# Designing a minibinder against a putative pre-16S rRNA nuclease

The surface covered by our binder was mostly helical, with a short strand and a loop along one edge, and it mixed hydrophobic side chains with arginines and glutamines. It belonged to a bacterial protein, a putative pre-16S rRNA nuclease.

The target sequence was: MAKIIGLDLGSKTCGIAISDALQMIARALTTVRFESDDYEACLQEVLKILQEQKVKEVVLGLPKHMNGDIGVRGQISIDFSKMLEEHGIQVKLWDERLTTVSAERLLIQGDVSRKKRKKIIDQMAAVQILQSYLDHKGGGF

The 75-residue starting binder was: EELEKIAKEIEEILKEAMETGIGDEEAYNAFKNFMEKLSEEIVFEIAYYFLHNPKYAEYGYRFSRLFIRYIREKQ

Predicted complex (target, then binder):
Amino acid sequence: MAKIIGLDLGSKTCGIAISDALQMIARALTTVRFESDDYEACLQEVLKILQEQKVKEVVLGLPKHMNGDIGVRGQISIDFSKMLEEHGIQVKLWDERLTTVSAERLLIQGDVSRKKRKKIIDQMAAVQILQSYLDHKGGGF
Amino acid sequence: EELEKIAKEIEEILKEAMETGIGDEEAYNAFKNFMEKLSEEIVFEIAYYFLHNPKYAEYGYRFSRLFIRYIREKQ
């Protein structure tokens, strides 16, 4: 089986997780950075990673308001999925309310750089999205 | 080497929680109590180490869930 990549798309960063070849376990991969709202730049970096990892299936988090409405962030994710599909990538939009972690911004404290901490938090969000999808798809072990 | 020792302790907490079937709150309290012994710098270093180490890949989801809750509650 091919690996699957999970994405947590933000306005300046995209957290990336990747599955094993058996599509059972999600692990953190990296974080893509781009200028605020420059989703074309994000797309090019993500496509490069997909090619390097030989992945053609993506699970993209779909943020929703607590009442279930798709807001601005959700529409951005939908638009990004269409950009990926134009390049031959199969995209599954995955409702982030089906994970144990919301896409809400986390506060950062202490002396460590806010950007460094955000990178790992974004990767954790991507892991949550991808693992939730894998568990739903495969029934778990 | 120090991060690997910390990672093994975290693995044992997560493994024991899975094997004993303890509730989500009990698992979190065990995790929280261990993490509180660590400096804030080490907390984030261990997060990166644990999540990027293939040895602990099967715990990635569980670790991420507990870690995010821990950071959120320390705000």
């Amino acid at each position: 089986m091919a690996k699957i990549i999970g994405l947590d798309l933000g306005s300046k960063t995209c957290g990336i997780a990747i599955s094993d070849a058996l599509q059972m376990i999600a692990r953190a991969l990296t974080t893509v950075r781009f200028e605020s709202d420059d989703y074309e730049a994000c797309l090019q970096e993500v496509l490069k990673i997909l090619q390097e990892q030989k992945v053609k299936e993506v699970v993209l988090g779909l943020p929703k308001h607590m009442n279930g409405d798709i807001g601005v962030r959700g529409q951005i994710s939908i638009d990004f999925s269409k950009m990926l599909e134009e390049h031959g990538i199969q995209v599954k939009l995955w409702d982030e309310r089906l994970t144990t972690v919301s896409a809400e911004r986390l506060l950062i404290q202490g002396d460590v750089s806010r950007k460094k901490r955000k990178k790992i938090i974004d990767q954790m969000a991507a892991v949550q999205i991808l693992q939730s999808y894998l568990d739903h798809k495969g029934g778990g072990f | 080497e120090e991060l690997e020792k910390i990672a093994k302790e975290i693995e044992e907490i997560l493994k024991e929680a899975m094997e004993t079937g303890i509730g989500d709150e009990e698992a979190y309290n065990a995790f929280k109590n261990f993490m509180e012994k660590l400096s804030e710098e080490i907390v984030f270093e261990i997060a990166y180490y644990f999540l990027h180490n293939p040895k602990y890949a099967e715990y990635g989801y569980r670790f991420s869930r507990l870690f995010i809750r821990y950071i959120r509650e320390k705000q």

All structures and binding effects here were computed and would need experimental confirmation.

The binder presented its third and fourth helices to the target. From the third, Glu40 formed a salt bridge with target Arg117, and Phe44 lay against target Arg117 and Ile120. From the fourth, Ser64, Phe67 and Ile68 gathered around target Met124, while Tyr61 covered target Gln128 and Gln131. Each mutant of the binder was made from the best design up to that point, which we will call the parent sequence, and was compared with it.

1. Judged against the starting sequence, the Leu51Ile/Glu58Lys/Tyr61Arg mutant's predicted hold on the target was far looser. No reliable complex emerged. Leu51 had rested on the target's Ile120 and Met124, Tyr61 had covered its Gln128 and Gln131, and Glu58 had only grazed its Ile25. Reshaping a hydrophobic contact or trading a flat ring for a flexible cation could each have been costly, but we could not separate the effects. The starting sequence stayed.

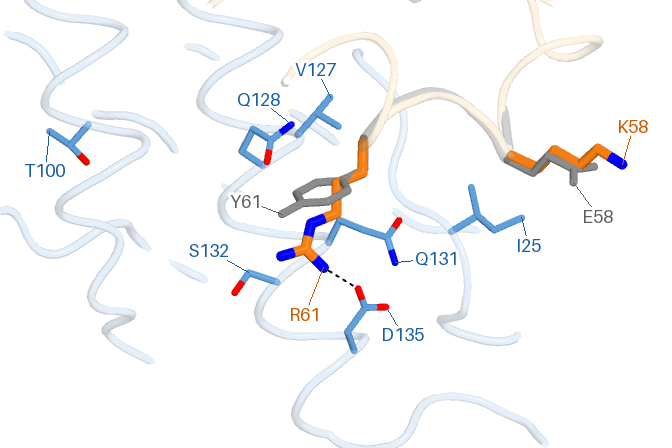
Tyr61Arg and Glu58Lys, with old side chains in gray, new ones in orange, and target residues including Ile25, Gln128 and Gln131 in blue. Throughout, dashed lines are the polar contacts of just the one model drawn; the text follows the consensus of the predictions, so the two can differ.

2. The Phe44Trp/Arg65Ile mutations boosted predicted affinity. Trp44 kept the phenylalanine's contacts with target Arg117 and Ile120 and also reached Ile121, plausibly because the larger indole covered more of this hydrophobic patch. Ile65 settled against target Gln128, which the arginine had merely brushed, and binder Ser64 gained hydrogen bonding to that glutamine. Although the binder's Leu51 and His52 lost some packing, this pair went into the parent sequence.

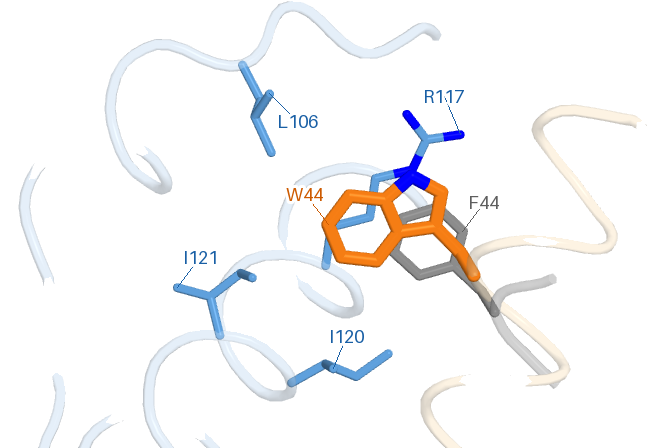
Phe44Trp beside target Arg117, Ile120 and Ile121.

3. For the Ala57Ser/Ile65Met/Arg72Asn mutant, the computed affinity held steady. Ser57, like the alanine, only skimmed the target's edge around Ile25. Met65 shifted from target Gln128 to Thr100, and binder Ser64 lost its hydrogen bonding to Gln128. Meanwhile, Asn72 exchanged a contact with target Ser102 for a hydrogen bond to the backbone of Glu104. Gains and losses may have cancelled, and the parent sequence was unchanged.

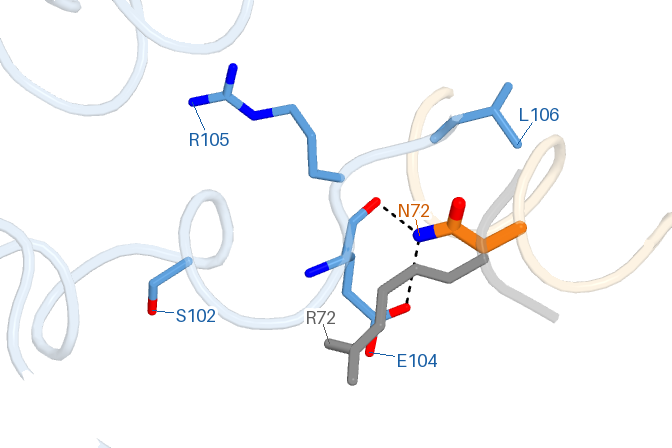
Arg72Asn near target Ser102, Glu104 and Leu106.

4. Consider Lys15Arg/Ile42Arg/Tyr48Asp, which improved binding in the model. Binder positions 15 and 42 made no lasting contact with the target before or after, and Asp48 touched target Ile120 just as the tyrosine had. The contacts therefore did not explain the gain. An acid might have suited the target's basic residues nearby, although no new salt bridge appeared. All three mutations were carried forward.

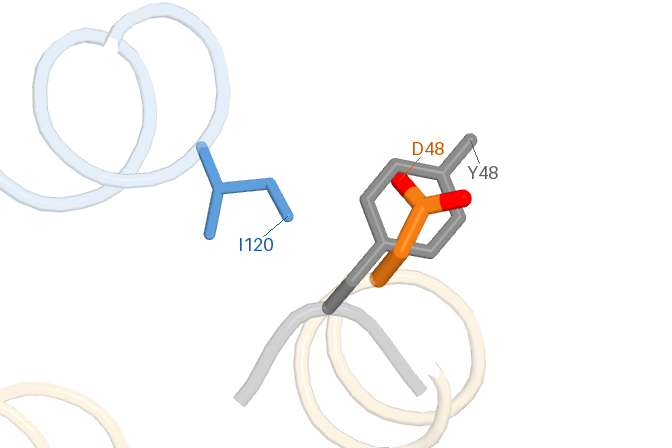
Tyr48Asp next to target Ile120.

5. Against the parent sequence, the Glu58Gln/Phe63Pro/Arg72Glu mutant's modelled grip was much weaker. It could not be placed on the target with confidence. Phe63 had contacted the target's Met124, Arg72 its Leu106, and Glu58, faintly, its Ile25. Proline lacks the amide hydrogen that a helix needs, so distortion of the binder's fourth helix was a reasonable suspicion, though the charge reversal at 72 might also have mattered. We kept none of these.

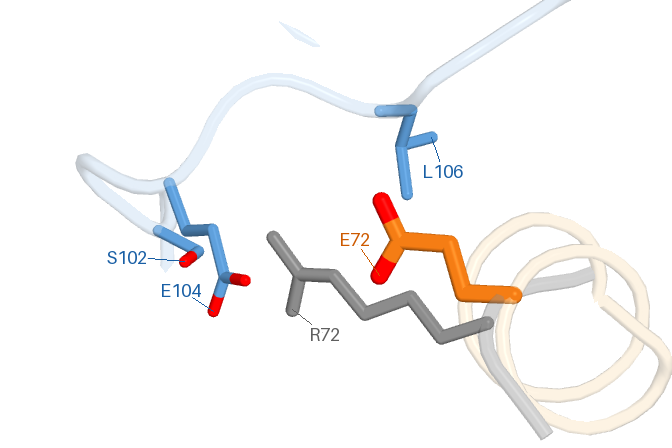
Arg72Glu, with the mutant laid onto the earlier design's pose, near target Ser102, Glu104 and Leu106.

6. The Trp44Glu/Arg72Tyr mutations severely compromised predicted affinity. Glu44 formed salt bridges with target Arg114 and Arg117, but gave up the tryptophan's packing against Arg117, Ile120 and Ile121. Tyr72 moved from target Leu106 to Leu107 and Ile108, and other contacts rearranged as well. Exposed ion pairs compete with water, and these probably could not repay the loss of a buried ring. The mutant was dropped.

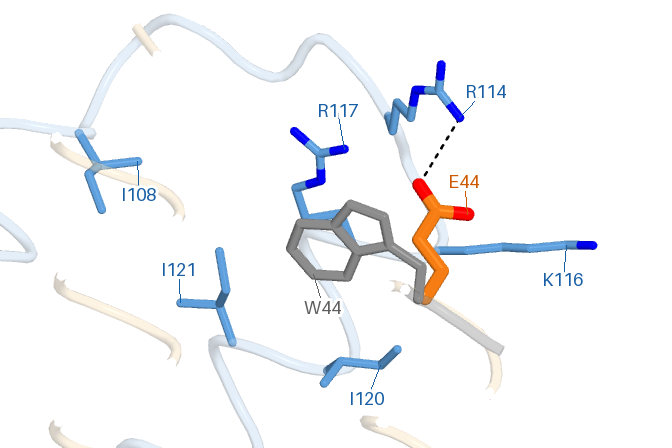
Trp44Glu among target Arg114, Arg117, Ile120 and Ile121.

7. With Ile68Met/Gln75Glu, the expected affinity stayed about level. The longer Met68 retained target Met124 and extended to Glu104 and Ile121. At the binder's C-terminus, Gln75 had touched target Leu107 and hydrogen-bonded to its backbone, whereas Glu75, whose charged side chain cannot donate such a bond, made no lasting contact. One mutation may have offset the other, and the parent sequence stood.

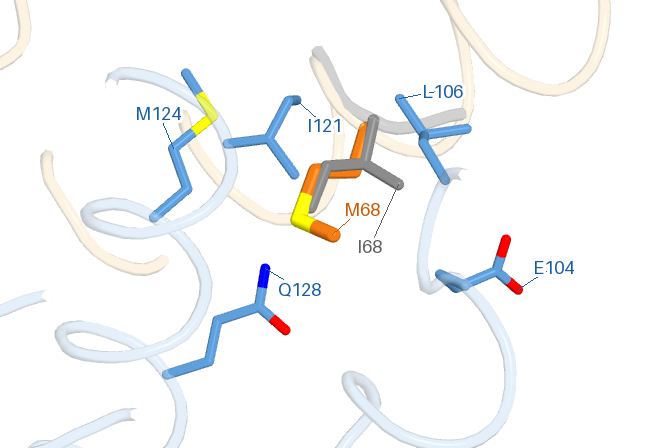
Ile68Met with target Glu104, Ile121 and Met124.

8. Take Ser64Trp/Arg72Thr, which greatly worsened predicted binding. The model found no dependable binding arrangement. Ser64 had sat against target Met124 while hydrogen-bonding to Gln128, and Arg72 had leaned on target Leu106. Since asparagine had been tolerated at 72 in an earlier combination, the likelier problem was a bulky indole forced into space that had fitted a serine. Neither mutation was retained.

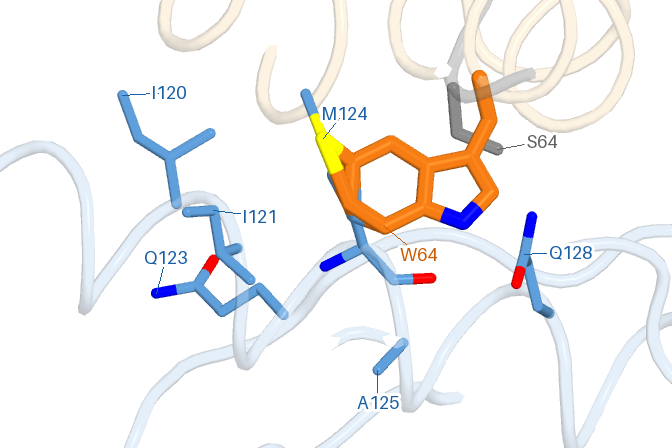
Ser64Trp near target Met124, Ala125 and Gln128.

9. Compared with the parent sequence, the Glu40Ile/Trp44Ile mutant's computed hold was far looser. Again there was no credible complex. Isoleucine at 40 could not reproduce the salt bridge to target Arg117, and at 44 it offered much less surface than the ring that had spanned target Arg117, Ile120 and Ile121. Hydrophobicity alone seemed insufficient at this end of the interface, and we kept the parent sequence.

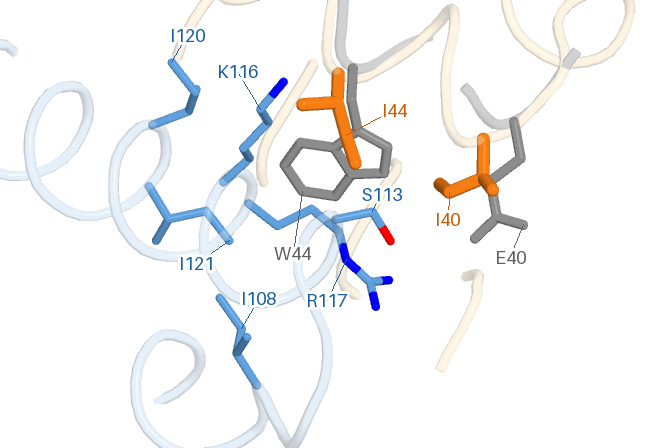
Trp44Ile and Glu40Ile facing target Arg117, Ile120 and Ile121.

10. The Glu40Gln/Phe67Met mutations reduced predicted affinity. Glutamine has nearly the shape of glutamate without its charge, and Gln40 lost both the salt bridge and the packing with target Arg117. Met67 still reached target Met124, but binder Phe63 no longer did, and the hydrogen bond from binder Ser64 to target Gln128 disappeared. Either mutation could have contributed, and both were set aside.

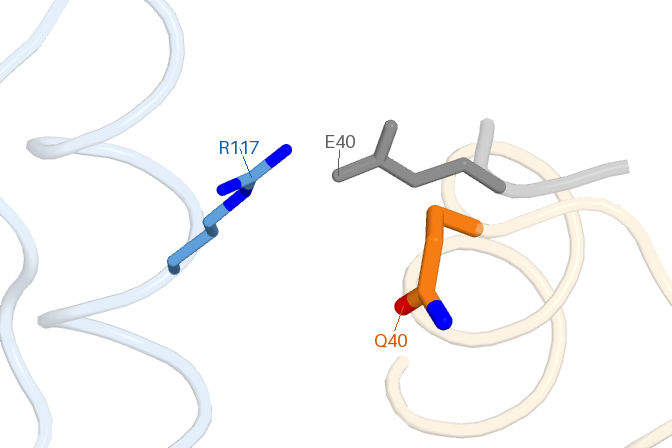
Glu40Gln beside target Arg117.

11. For the Phe67Met/Gln75Arg mutant, the modelled affinity declined. Arg75 gave up the hydrogen bond to the backbone of target Leu107 and only brushed Arg105 and Leu106. Met67 preserved its own contact with target Met124, yet binder Phe63 again lost that partner. The repetition suggested that the ring at 67 helped to position its neighbor, although Phe67Met was never tested alone. The parent sequence remained.

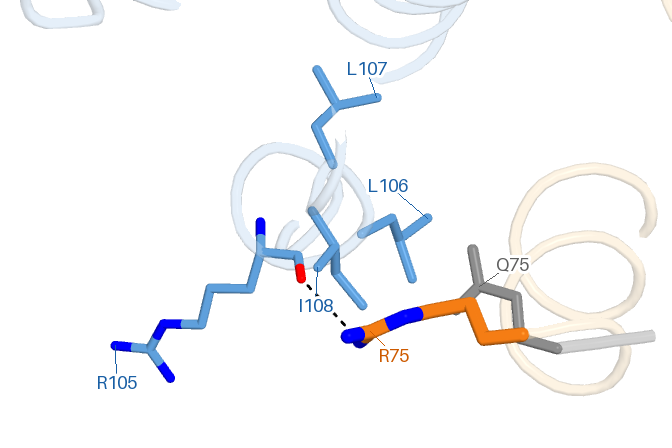
Gln75Arg near target Arg105, Leu106 and Leu107.

12. Consider Glu41Met/Ala57Val, which left predicted binding essentially alone. Neither glutamate nor methionine at 41 engaged the target consistently, and Val57 lay against target Arg27 just as the alanine had. The added hydrophobic bulk found no new partner, which fitted the flat result. These mutations were not carried forward.

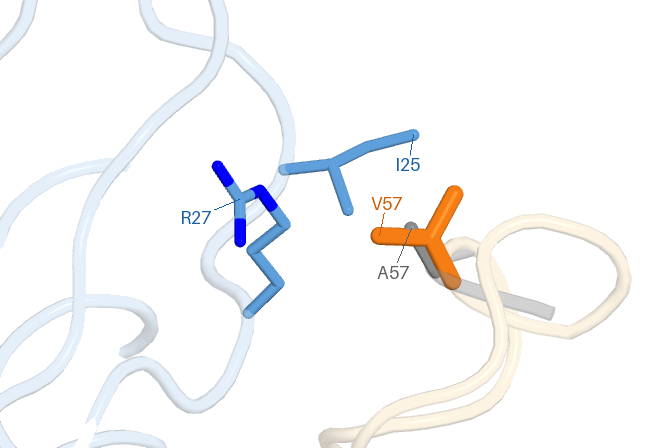
Ala57Val next to target Ile25 and Arg27.

13. Relative to the parent sequence, the Glu40Gln/Tyr61Ile mutant's expected grip was much weaker. Gln40 again lost the salt bridge, making only slight contact with target Arg117. Ile61 kept target Gln128 and Gln131 and even added Val127, but binder Ser64 lost its hydrogen bond to Gln128. The fall was larger than with the other Glu40Gln mutant, hinting that a flat ring suited these glutamines better than a branched chain. We discarded the pair.

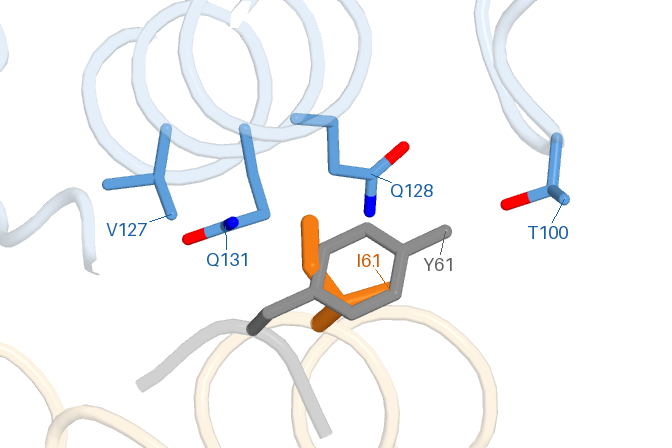
Tyr61Ile with target Val127, Gln128 and Gln131.

14. The Gly60Gln/Ile68Met mutations raised computed affinity. Gly60 had scarcely reached target Val127, whereas Gln60 lay along target Arg27 and hydrogen-bonded to the backbone of Ala28 in the strand. Glutamine also favors a helix more than glycine does. Met68 added target Ile121 to its contact with Met124, while binder Glu40 lost some packing against target Arg117. Ile68Met had earlier been part of a neutral pair, so its share was uncertain. Both joined the parent sequence.

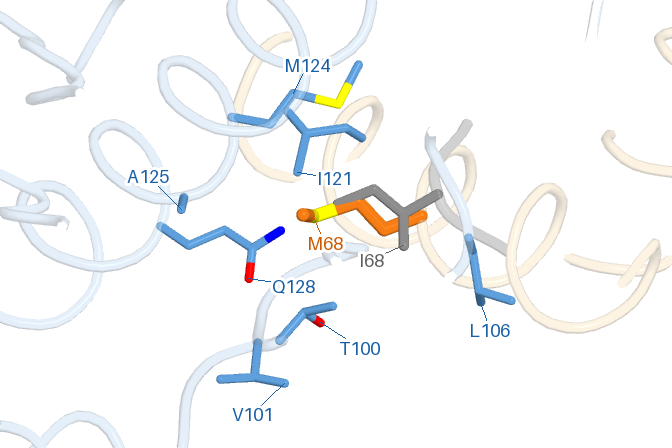
Ile68Met among target Ile121, Met124 and Ala125.

15. For the Phe63Ile/Ser64Trp mutant, the predicted affinity fell steeply. No trustworthy complex was obtained. Both original residues had touched target Met124, and Ser64 had also nestled against Gln128 and hydrogen-bonded to it. Both mutants carrying Trp64 had now behaved this way with different accompanying mutations, which strengthened the inference that this position had little room. The parent sequence was retained.

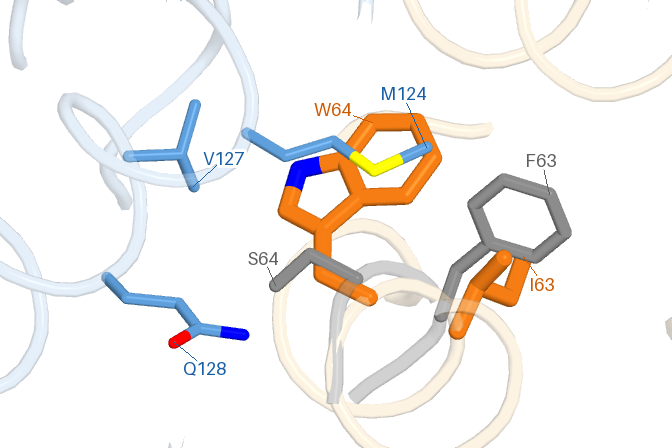
Ser64Trp and Phe63Ile near target Met124, Val127 and Gln128.

16. Now take His52Asn/Glu58Leu, which improved modelled binding. Asn52 lost the histidine's hydrogen bond to target Gln123 and kept only a glancing contact. Leu58, however, rested on target Ile25, which the glutamate had hardly reached, and binder Pro54 came against target Arg27. Better nonpolar contact along this edge may have outweighed the lost hydrogen bond and binder Arg72's departure from target Leu106. Both mutations entered the parent sequence.

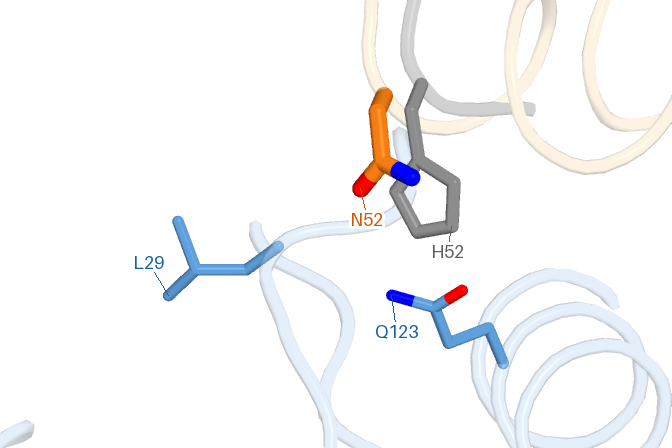
His52Asn beside target Leu29 and Gln123.

17. Judged against the parent sequence, the Glu26Lys/Phe63Leu mutant's predicted hold was neither firmer nor looser. Position 26, in the binder's second helix, stayed out of the interface with either charge. Leu63 maintained the contact with target Met124, and small contacts were gained nearby, including binder Leu51 with target Ile120. A helix-friendly hydrophobic residue apparently sufficed at 63, but without a gain we left the parent sequence as it was.

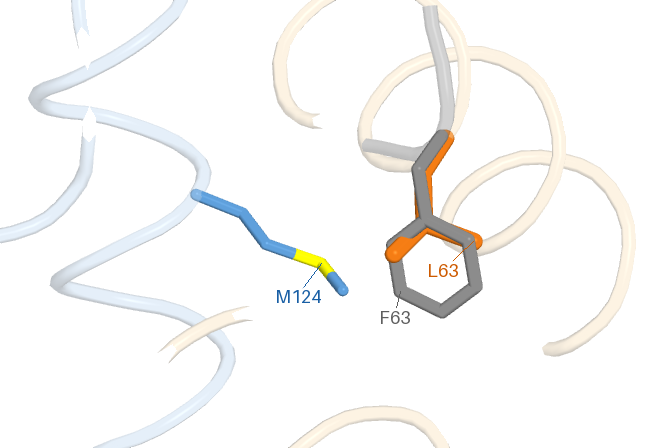
Phe63Leu against target Met124.

18. The Pro54Trp/Arg72Trp mutations lowered expected affinity. In a binder loop, Pro54 had fitted against target Arg27, which the tryptophan only grazed. Arg72 had by now formed a salt bridge with target Glu104 while touching Leu107; Trp72 kept both neighbors but could not pair with the charge. A new contact between binder Ile71 and target Ile108 evidently did not compensate, and this mutant was not kept.

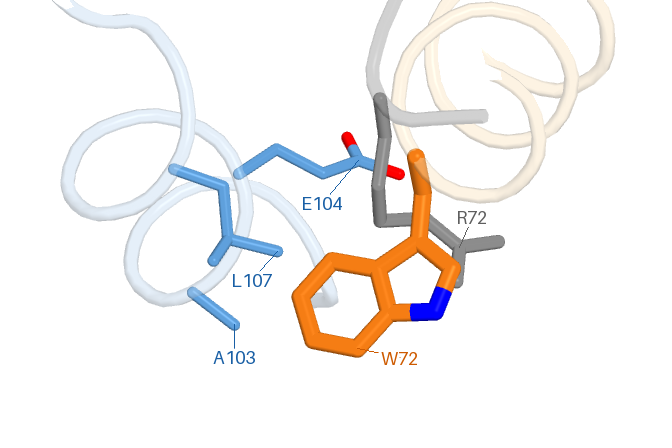
Arg72Trp with target Ala103, Glu104 and Leu107.

The best design overall was therefore mutant 16, carrying Lys15Arg/Ile42Arg/Phe44Trp/Tyr48Asp/His52Asn/Glu58Leu/Gly60Gln/Arg65Ile/Ile68Met. It was predicted to bind far better than the starting sequence, with a confidently modelled interface.

Its sequence was: EELEKIAKEIEEILREAMETGIGDEEAYNAFKNFMEKLSEERVWEIADYFLNNPKYALYQYRFSILFMRYIREKQ

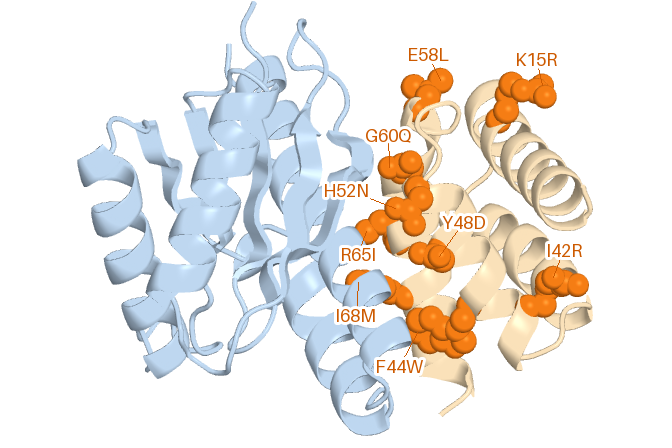
The whole final complex, with the target in pale blue, the binder in pale orange, and side chains that differ from the start as orange spheres.

So what did this target want? Mutations always came in groups, so the preferences at single positions remain inferences. The predictions favored a hydrophobic center around target Met124, supplied by binder Leu51, Phe63 or Leu63, Phe67 and Met68. They favored a large aromatic at binder position 44, spanning target Arg117, Ile120 and Ile121, with an acid at 40 to pair with Arg117. Around target Gln128, they favored a small hydrogen-bonding serine at 64, flanked by Tyr61 and Ile65.

At the edges, the preferred design placed leucine at 58 against target Ile25, proline at 54 against target Arg27, and glutamine at 60 to bond with the target's strand backbone. At the other end, its Arg72 paired with target Glu104 and its Gln75 bonded to the backbone of target Leu107. The predictions argued against bulk at 64, proline within the fourth helix, removing the charge at 40, and giving up the rings at 44, 61 or 67, even when the replacement offered new contacts of its own.